Client: The target is a DUF3237 domain-containing protein from Actinomycetota: MPTLTSLCTIVVTLDFTPIGKVGTGLRIDVPFSGVATSSHWDGERPVEGVDYVTIDGNGIQQLDIRGRIGTGKEVVSYRAVGRGNEAGPMELLVFETANEELAHLNSTIAVAVGSVDGNQLTLDVSAVER

The starting nanobody is: DVQLVESGGGLVQPGGSLRLSCAASGFTFDDFLMGWFRQAPGKEREFIGAIYWDVGATYYADSEQGRFTISRDNSKNTLYLQMNSLRPEDTAVYYCAKSDGNSIYFRSEKVYDYWGQGTLVTVSS

Predicted structure:
């Protein structure tokens, strides 16, 4: 059984930009911004990104996320896919960074469980370990 | 000053049909959600369905299984709930609700900023 080790907590504010009905469903872009906290760094680091959501014909949210944690030489880019409902998203994440102290993230797969309160999302992100 | 007024509730026999209306006023933009919820005696309020007002996309609770249809009339700022094949367990106070903006979390009460006072539907023989 794989084990989960806490990696960070992301708290973001969501904004909703409707795209419209398309062949795959109802498309809505969800820009987000906020902060991440972790035992791997001091204080808060900024988070920004977009979730390119499709709400399918059954009302299931198909999540497709591109985001960044930190800035400058400490920046980490991530991609996520997931599924969402009224409780919030569940996501799979992969990372890219040129930062030497965080280079272990380049080979890390993570999972996240989120909860939503209004337009605020809190994500608990855990690395998957052997 | 956003106001929502439900109407059309009443007594109906099992198997019957009823159309609820929700007249909405006090806003100028049409990029928002509206939804229908209901609360039976002694139960928590439950989601029935929602519409993305501008584009007209509708989504329903899994439990409704095609018996209910949401529609809107943009010229009258009115939301409708057509209820068919009514059953005694559909007896409840029915509420319409409106958000200030869009959200993907259309089932959650928390995304709806304004609520009507409700209209009672009684399904009884």

Consultant: Every structure and binding outcome here comes from computation, not experiment.

Client: Numbering each chain sequentially, do the first round's nanobody mutations, Val55Ala and Ala57Ser, compromise binding?

Consultant: No, they are a predicted improvement, and this becomes the current lead. In CDR2, Val55 only grazes the target's Gly20, Lys21 and Leu26, and Ala55 makes no lasting contact. Ser57 settles against target Leu26, while binder Trp53 gains target Pro18 and Gly20. Trimming the valine may let the loop sit closer, though either mutation could be responsible.

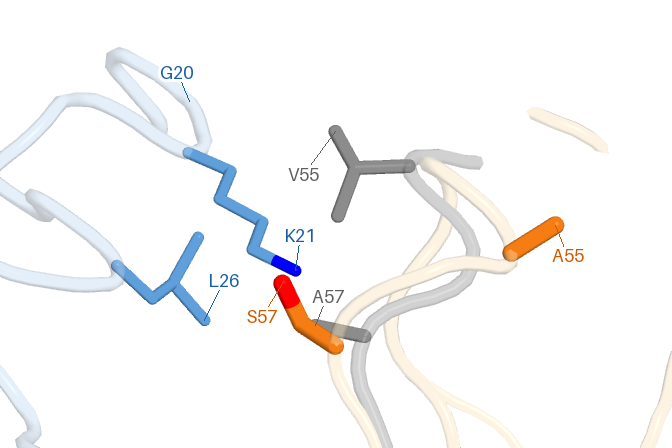
Val55Ala and Ala57Ser near target Gly20, Lys21 and Leu26, with old side chains gray, new ones orange and target residues blue. In every panel, a dashed line is a polar contact in that particular model; the text goes by what most predictions agree on, which may be fewer bonds.

Client: Hypothetically, would Ser57Ala with Lys110Ser make binding worse or better?

Consultant: Better, by prediction, so both carry forward. Restored Ala57 still rests on target Leu26. In CDR3, position 110 gives up a salt bridge to target Asp117, but serine stays against that residue and hydrogen-bonds to the backbone of neighbouring Gly118. A close backbone fit may suit this target loop better than a flexible charge pair.

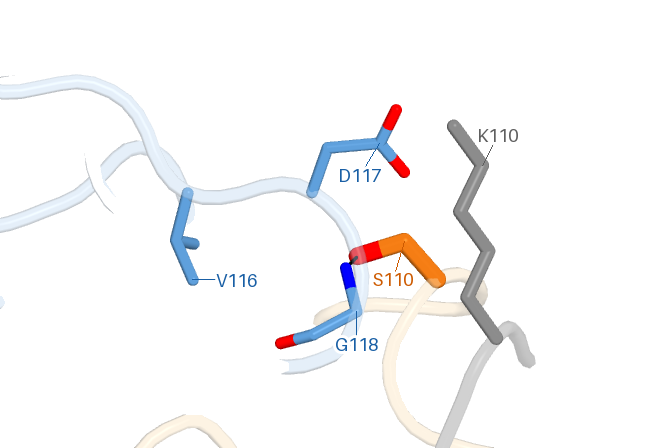
Lys110Ser beside target Val116, Asp117 and Gly118.

Client: Is Tyr59Arg with Ile104Ser expected to enhance or reduce affinity?

Consultant: It is expected to reduce it sharply. In the current lead, Ile104 nestles among the target's Phe16, Ile28, Val53, Ile55 and Gln61, while Tyr59 lies on target Ile55 and Gly59. The mutant has no reliable placement. Small, polar serine and charged arginine probably cover this largely hydrophobic surface poorly.

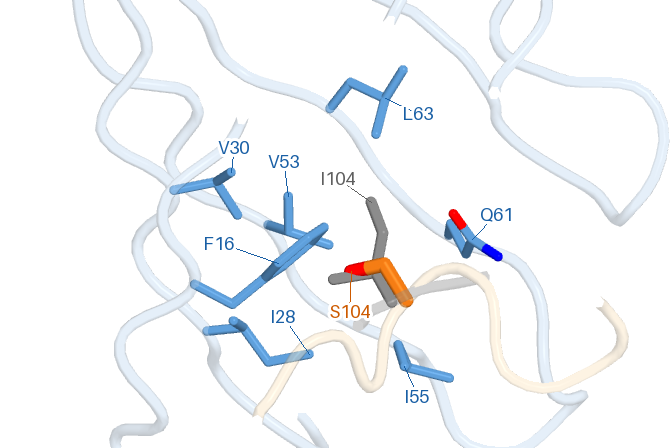
Ile104Ser among target Phe16, Ile28, Val53, Ile55 and Gln61.

Client: How would you characterise the impact of Asp31Tyr and Gly101Gln on the bound state?

Consultant: Its predicted stability is about the same, so neither is kept. Both positions previously lack steady contact. Now Tyr31 brushes target Pro18 and Gln101 leans on target Phe16, so added contact need not bring a benefit.

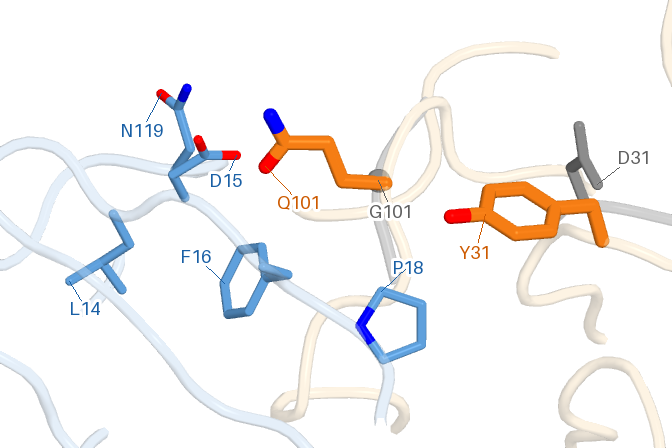
Asp31Tyr and Gly101Gln near target Phe16 and Pro18.

Client: Do Tyr52Trp and Ala57Val compromise binding relative to the current lead?

Consultant: Yes, severely, in the prediction. Trp52 keeps tyrosine's target partners, Leu26, Ile28 and Ile55, and Val57 adds target Lys21. However, binder Gly56 loses its backbone hydrogen bond to that lysine, and binder Trp53 and Phe106 lose packing. The extra bulk may push neighbours out of position.

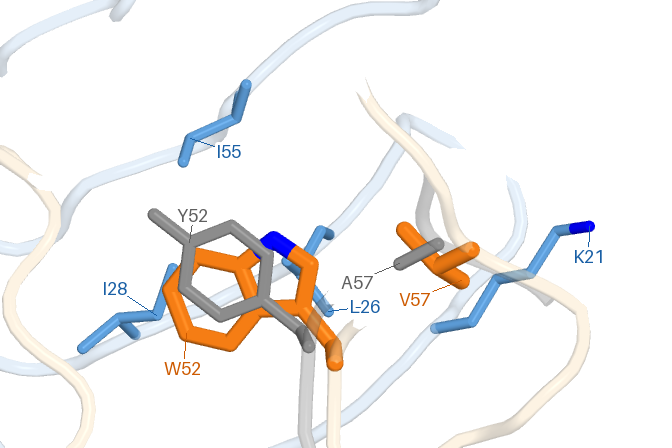
Tyr52Trp and Ala57Val beside target Lys21, Leu26, Ile28 and Ile55.

Client: Would Asn102Lys with Ser110Lys make a worse binder or a better one?

Consultant: Far worse, as modelled. Lys102 rests on target Pro18, which asparagine only skims. Lys110 regains the salt bridge to target Asp117 but forfeits the hydrogen bonds to Gly118, and binder Tyr52 loses target Ile28 and Ile55. This fits a preference for serine at 110, without isolating it.

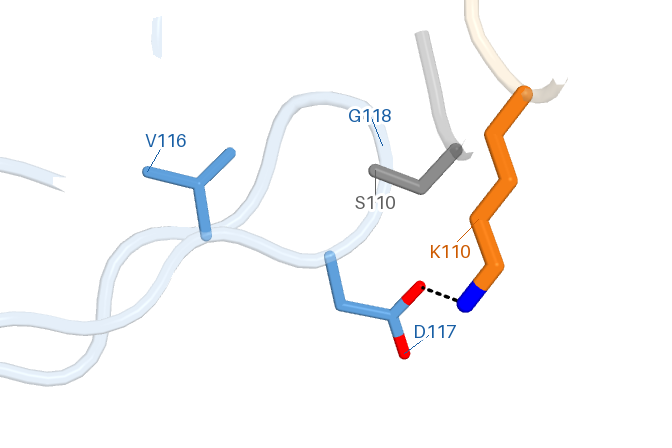
Ser110Lys beside target Val116, Asp117 and Gly118.

Client: Should Ile104Leu with Ser108Pro be affinity-enhancing or affinity-reducing?

Consultant: Strongly reducing is the expectation, and no convincing complex emerges. Leucine is hydrophobic too, but its different branching may not fit isoleucine's niche. Alternatively, although Ser108 hardly reaches target Glu86, proline there could distort CDR3.

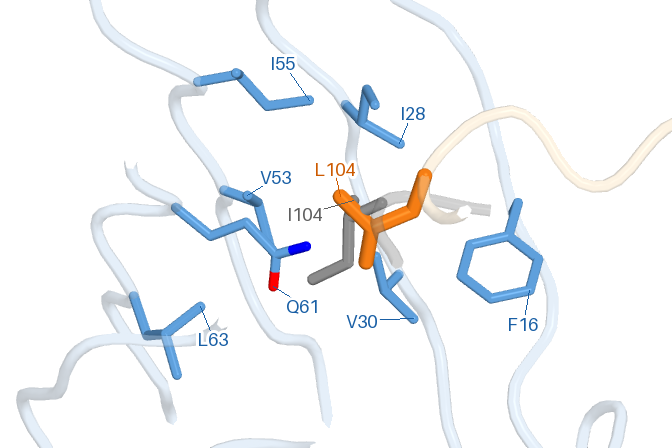
Ile104Leu among target Phe16, Ile28, Val53, Ile55 and Gln61.

Client: What do Gly56Asp and Ser103Thr do to the bound state?

Consultant: They are predicted to destabilise it. Asp56 retains the backbone hydrogen bond to target Lys21, and Thr103 stays on target Phe16, so local contacts don't explain it. Farther away, binder Ser110 loses its packing on target Asp117 and its backbone pairing with Gly118, which may be the cost.

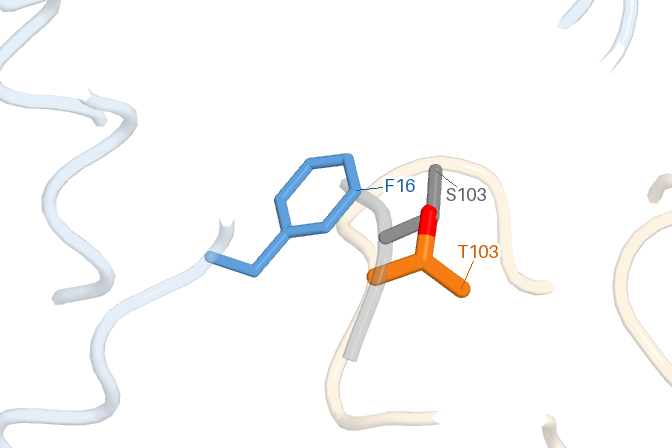
Ser103Thr next to target Phe16.

Client: Does Asn102Ser with Ser108Gly compromise binding?

Consultant: Yes, predicted binding falls steeply, with no dependable pose. Asn102 only brushes target Phe16, Pro18 and Ile28, and Ser108 is similarly marginal at target Glu86, so contacts offer little explanation. These binder residues may instead support CDR3's shape, which glycine could loosen.

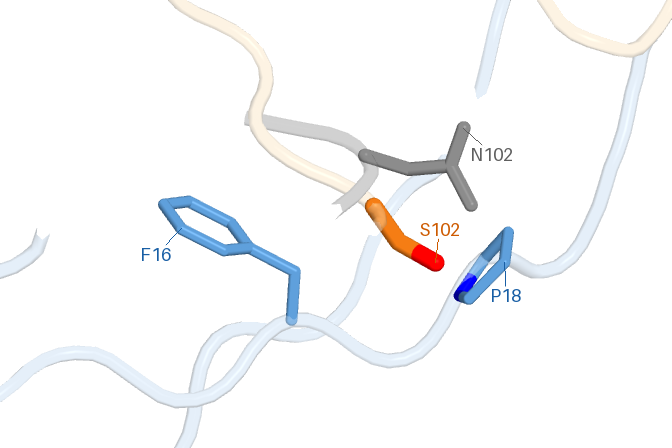
Asn102Ser near target Phe16 and Pro18.

Client: Hypothetically, is binding worse or better with Phe32Pro and Ile104Arg?

Consultant: Much worse, according to the prediction, which cannot place the binder with confidence. Arginine would bring a charge into isoleucine's mostly nonpolar niche. Phe32 has no steady target contact, but proline could also disturb CDR1.

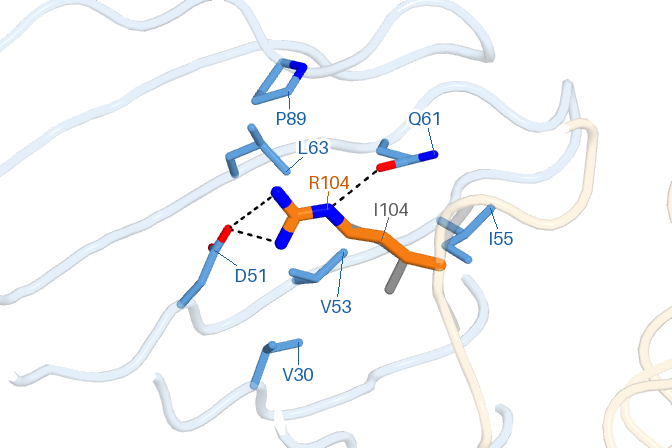
Ile104Arg among target Val30, Asp51, Val53, Ile55 and Gln61.

Client: Are Ile104Val and Phe106Arg expected to raise or lower affinity?

Consultant: They are expected to lower it. Val104 keeps most of isoleucine's contacts, including the backbone hydrogen bond to target Gln61, but no longer reaches target Ile55. Arg106 trades phenylalanine's packing on target Ile55 and Gly59 for a hydrogen bond to that glycine's backbone. Both withdraw hydrophobic cover from the same target isoleucine, a plausible cause.

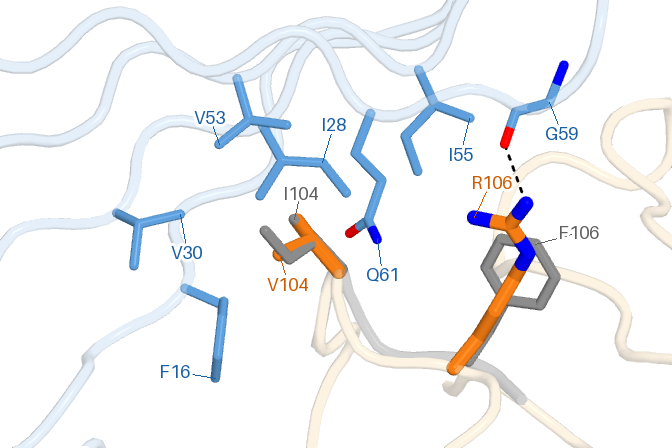
Ile104Val and Phe106Arg near target Phe16, Ile55, Gly59 and Gln61.

Client: How do Tyr52Met and Phe106Ala affect the bound state?

Consultant: The modelled complex is greatly destabilised. Met52 holds target Leu26 but loses Ile28 and Ile55. The binder shifts, and Ala106 pairs its backbone with that of target Glu86 instead of covering Ile55 and Gly59. The two aromatic rings probably help seat the binder on these strands.

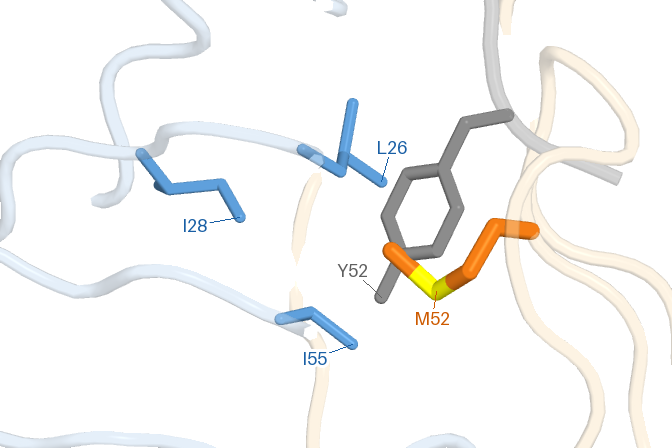
Tyr52Met beside target Leu26, Ile28 and Ile55.

Client: Do Asp100Leu and Arg107Leu weaken binding against the current lead?

Consultant: Yes, the predicted loss is large. Leu100 gains target Gly118 and Asn119, where aspartate has no steady contact. Leu107 stays on target Glu86 but cannot make arginine's hydrogen bond to the target's Gly59 backbone. CDR2 also rearranges, with Gly56 and Ala57 losing contacts, so the new packing apparently cannot compensate.

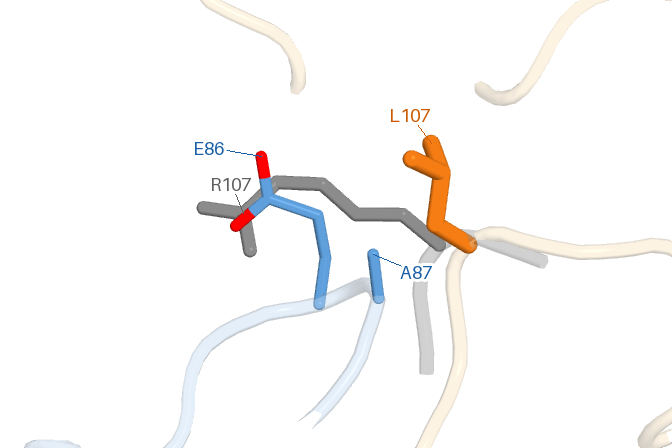
Arg107Leu near target Glu86 and Ala87, with the old binder laid onto the new pose.

Client: Would Ser103Phe with Ile104Met make binding worse or better?

Consultant: Far worse, by prediction. Position 103 moves from target Phe16 to Pro18, and Met104 loses target Ile28 and Ile55, as does binder Tyr52. A bulky ring beside a flexible, unbranched side chain may spoil the central hydrophobic fit.

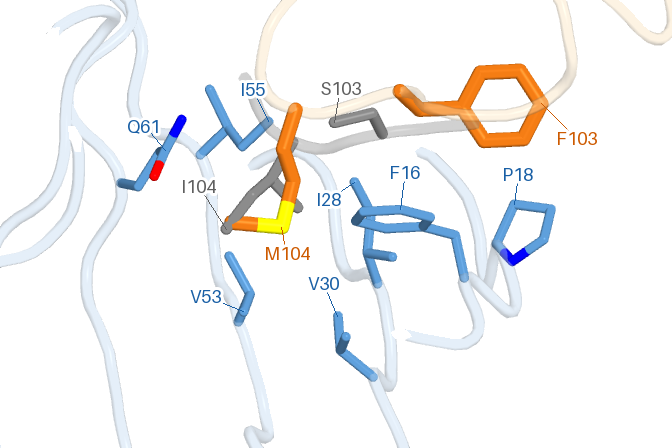
Ser103Phe and Ile104Met near target Phe16, Pro18, Ile28 and Ile55.

Client: Is Ala57Leu with Tyr105Thr expected to enhance or reduce affinity?

Consultant: A large reduction is expected, and the pose becomes uncertain. In the current lead, Ala57 touches target Leu26, and Tyr105 spans target Gly88 and Val116. Threonine may be too short for that span, or leucine may crowd CDR2.

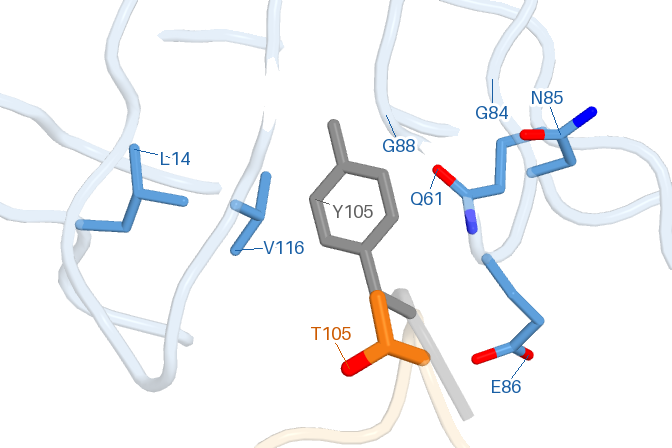
Tyr105Thr near target Leu14, Gln61, Gly88 and Val116.

Client: What is the impact of Tyr52Trp and Phe106Tyr on the bound state?

Consultant: It is heavily destabilised in the model. Trp52 again keeps tyrosine's partners, while binder Trp53 loses target Leu26 and Ile28. Tyr106 only skims target Ile55 and Gly59, perhaps because its hydroxyl hinders close packing. Both rounds with Trp52 fare badly, casting suspicion on the larger ring.

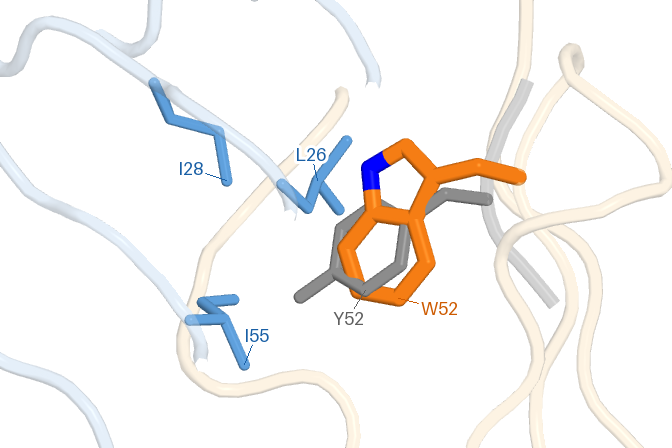
Tyr52Trp beside target Leu26, Ile28 and Ile55.

Client: Do Asp54Trp and Ser99Gly compromise binding?

Consultant: No, predicted binding improves, and both are kept. Position 54 exchanges a hydrogen bond to the target's Lys21 backbone for packing on target Pro18, Leu26 and Ile28, taking over from binder Trp53. Tryptophan may cover that hydrophobic patch better from here. Position 99 has no steady contact either way, though glycine could help indirectly.

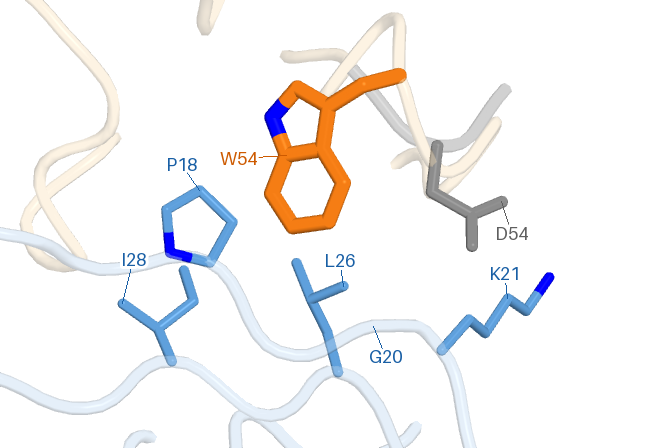
Asp54Trp near target Pro18, Lys21, Leu26 and Ile28.

Client: Which design comes out best overall?

Consultant: That one, carrying Asp54Trp, Val55Ala, Ser99Gly and Lys110Ser. It has a confidently modelled interface and is predicted to bind far better than the start: DVQLVESGGGLVQPGGSLRLSCAASGFTFDDFLMGWFRQAPGKEREFIGAIYWWAGATYYADSEQGRFTISRDNSKNTLYLQMNSLRPEDTAVYYCAKGDGNSIYFRSESVYDYWGQGTLVTVSS

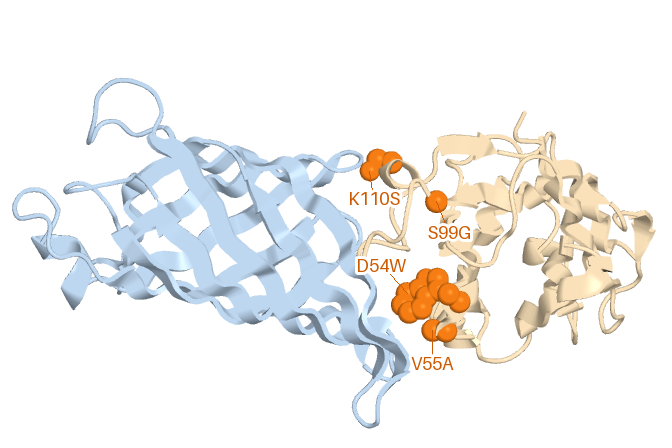
The final complex, with the target pale blue, the binder pale orange and side chains that differ from the start as orange spheres.

Client: What does this target want from a binder?

Consultant: The predictions favor closely fitted hydrophobic cover of its strands. At the centre, binder Ile104 meets target Phe16, Ile28, Val53 and Ile55, with a backbone hydrogen bond to Gln61. Aromatic rings surround it: binder Tyr52 and Trp54 over target Leu26 and Ile28, binder Tyr59 and Phe106 over target Ile55 and Gly59, and binder Tyr105 over target Gly88, Pro89 and Val116.

At the edges, they favor small binder residues at 55 and 57, and hydrogen bonds to the target's backbone, from binder Arg107 to Gly59 and from binder Ser110 to Gly118.

They disfavor replacing the binder's Ile104, even conservatively, resizing its rings at 52, 105 and 106, restoring lysine at 110, or putting proline or glycine at 108. Because the mutations come in pairs, each single-position preference is an inference, but the predictions broadly favor preserving the central fit while refining its edges.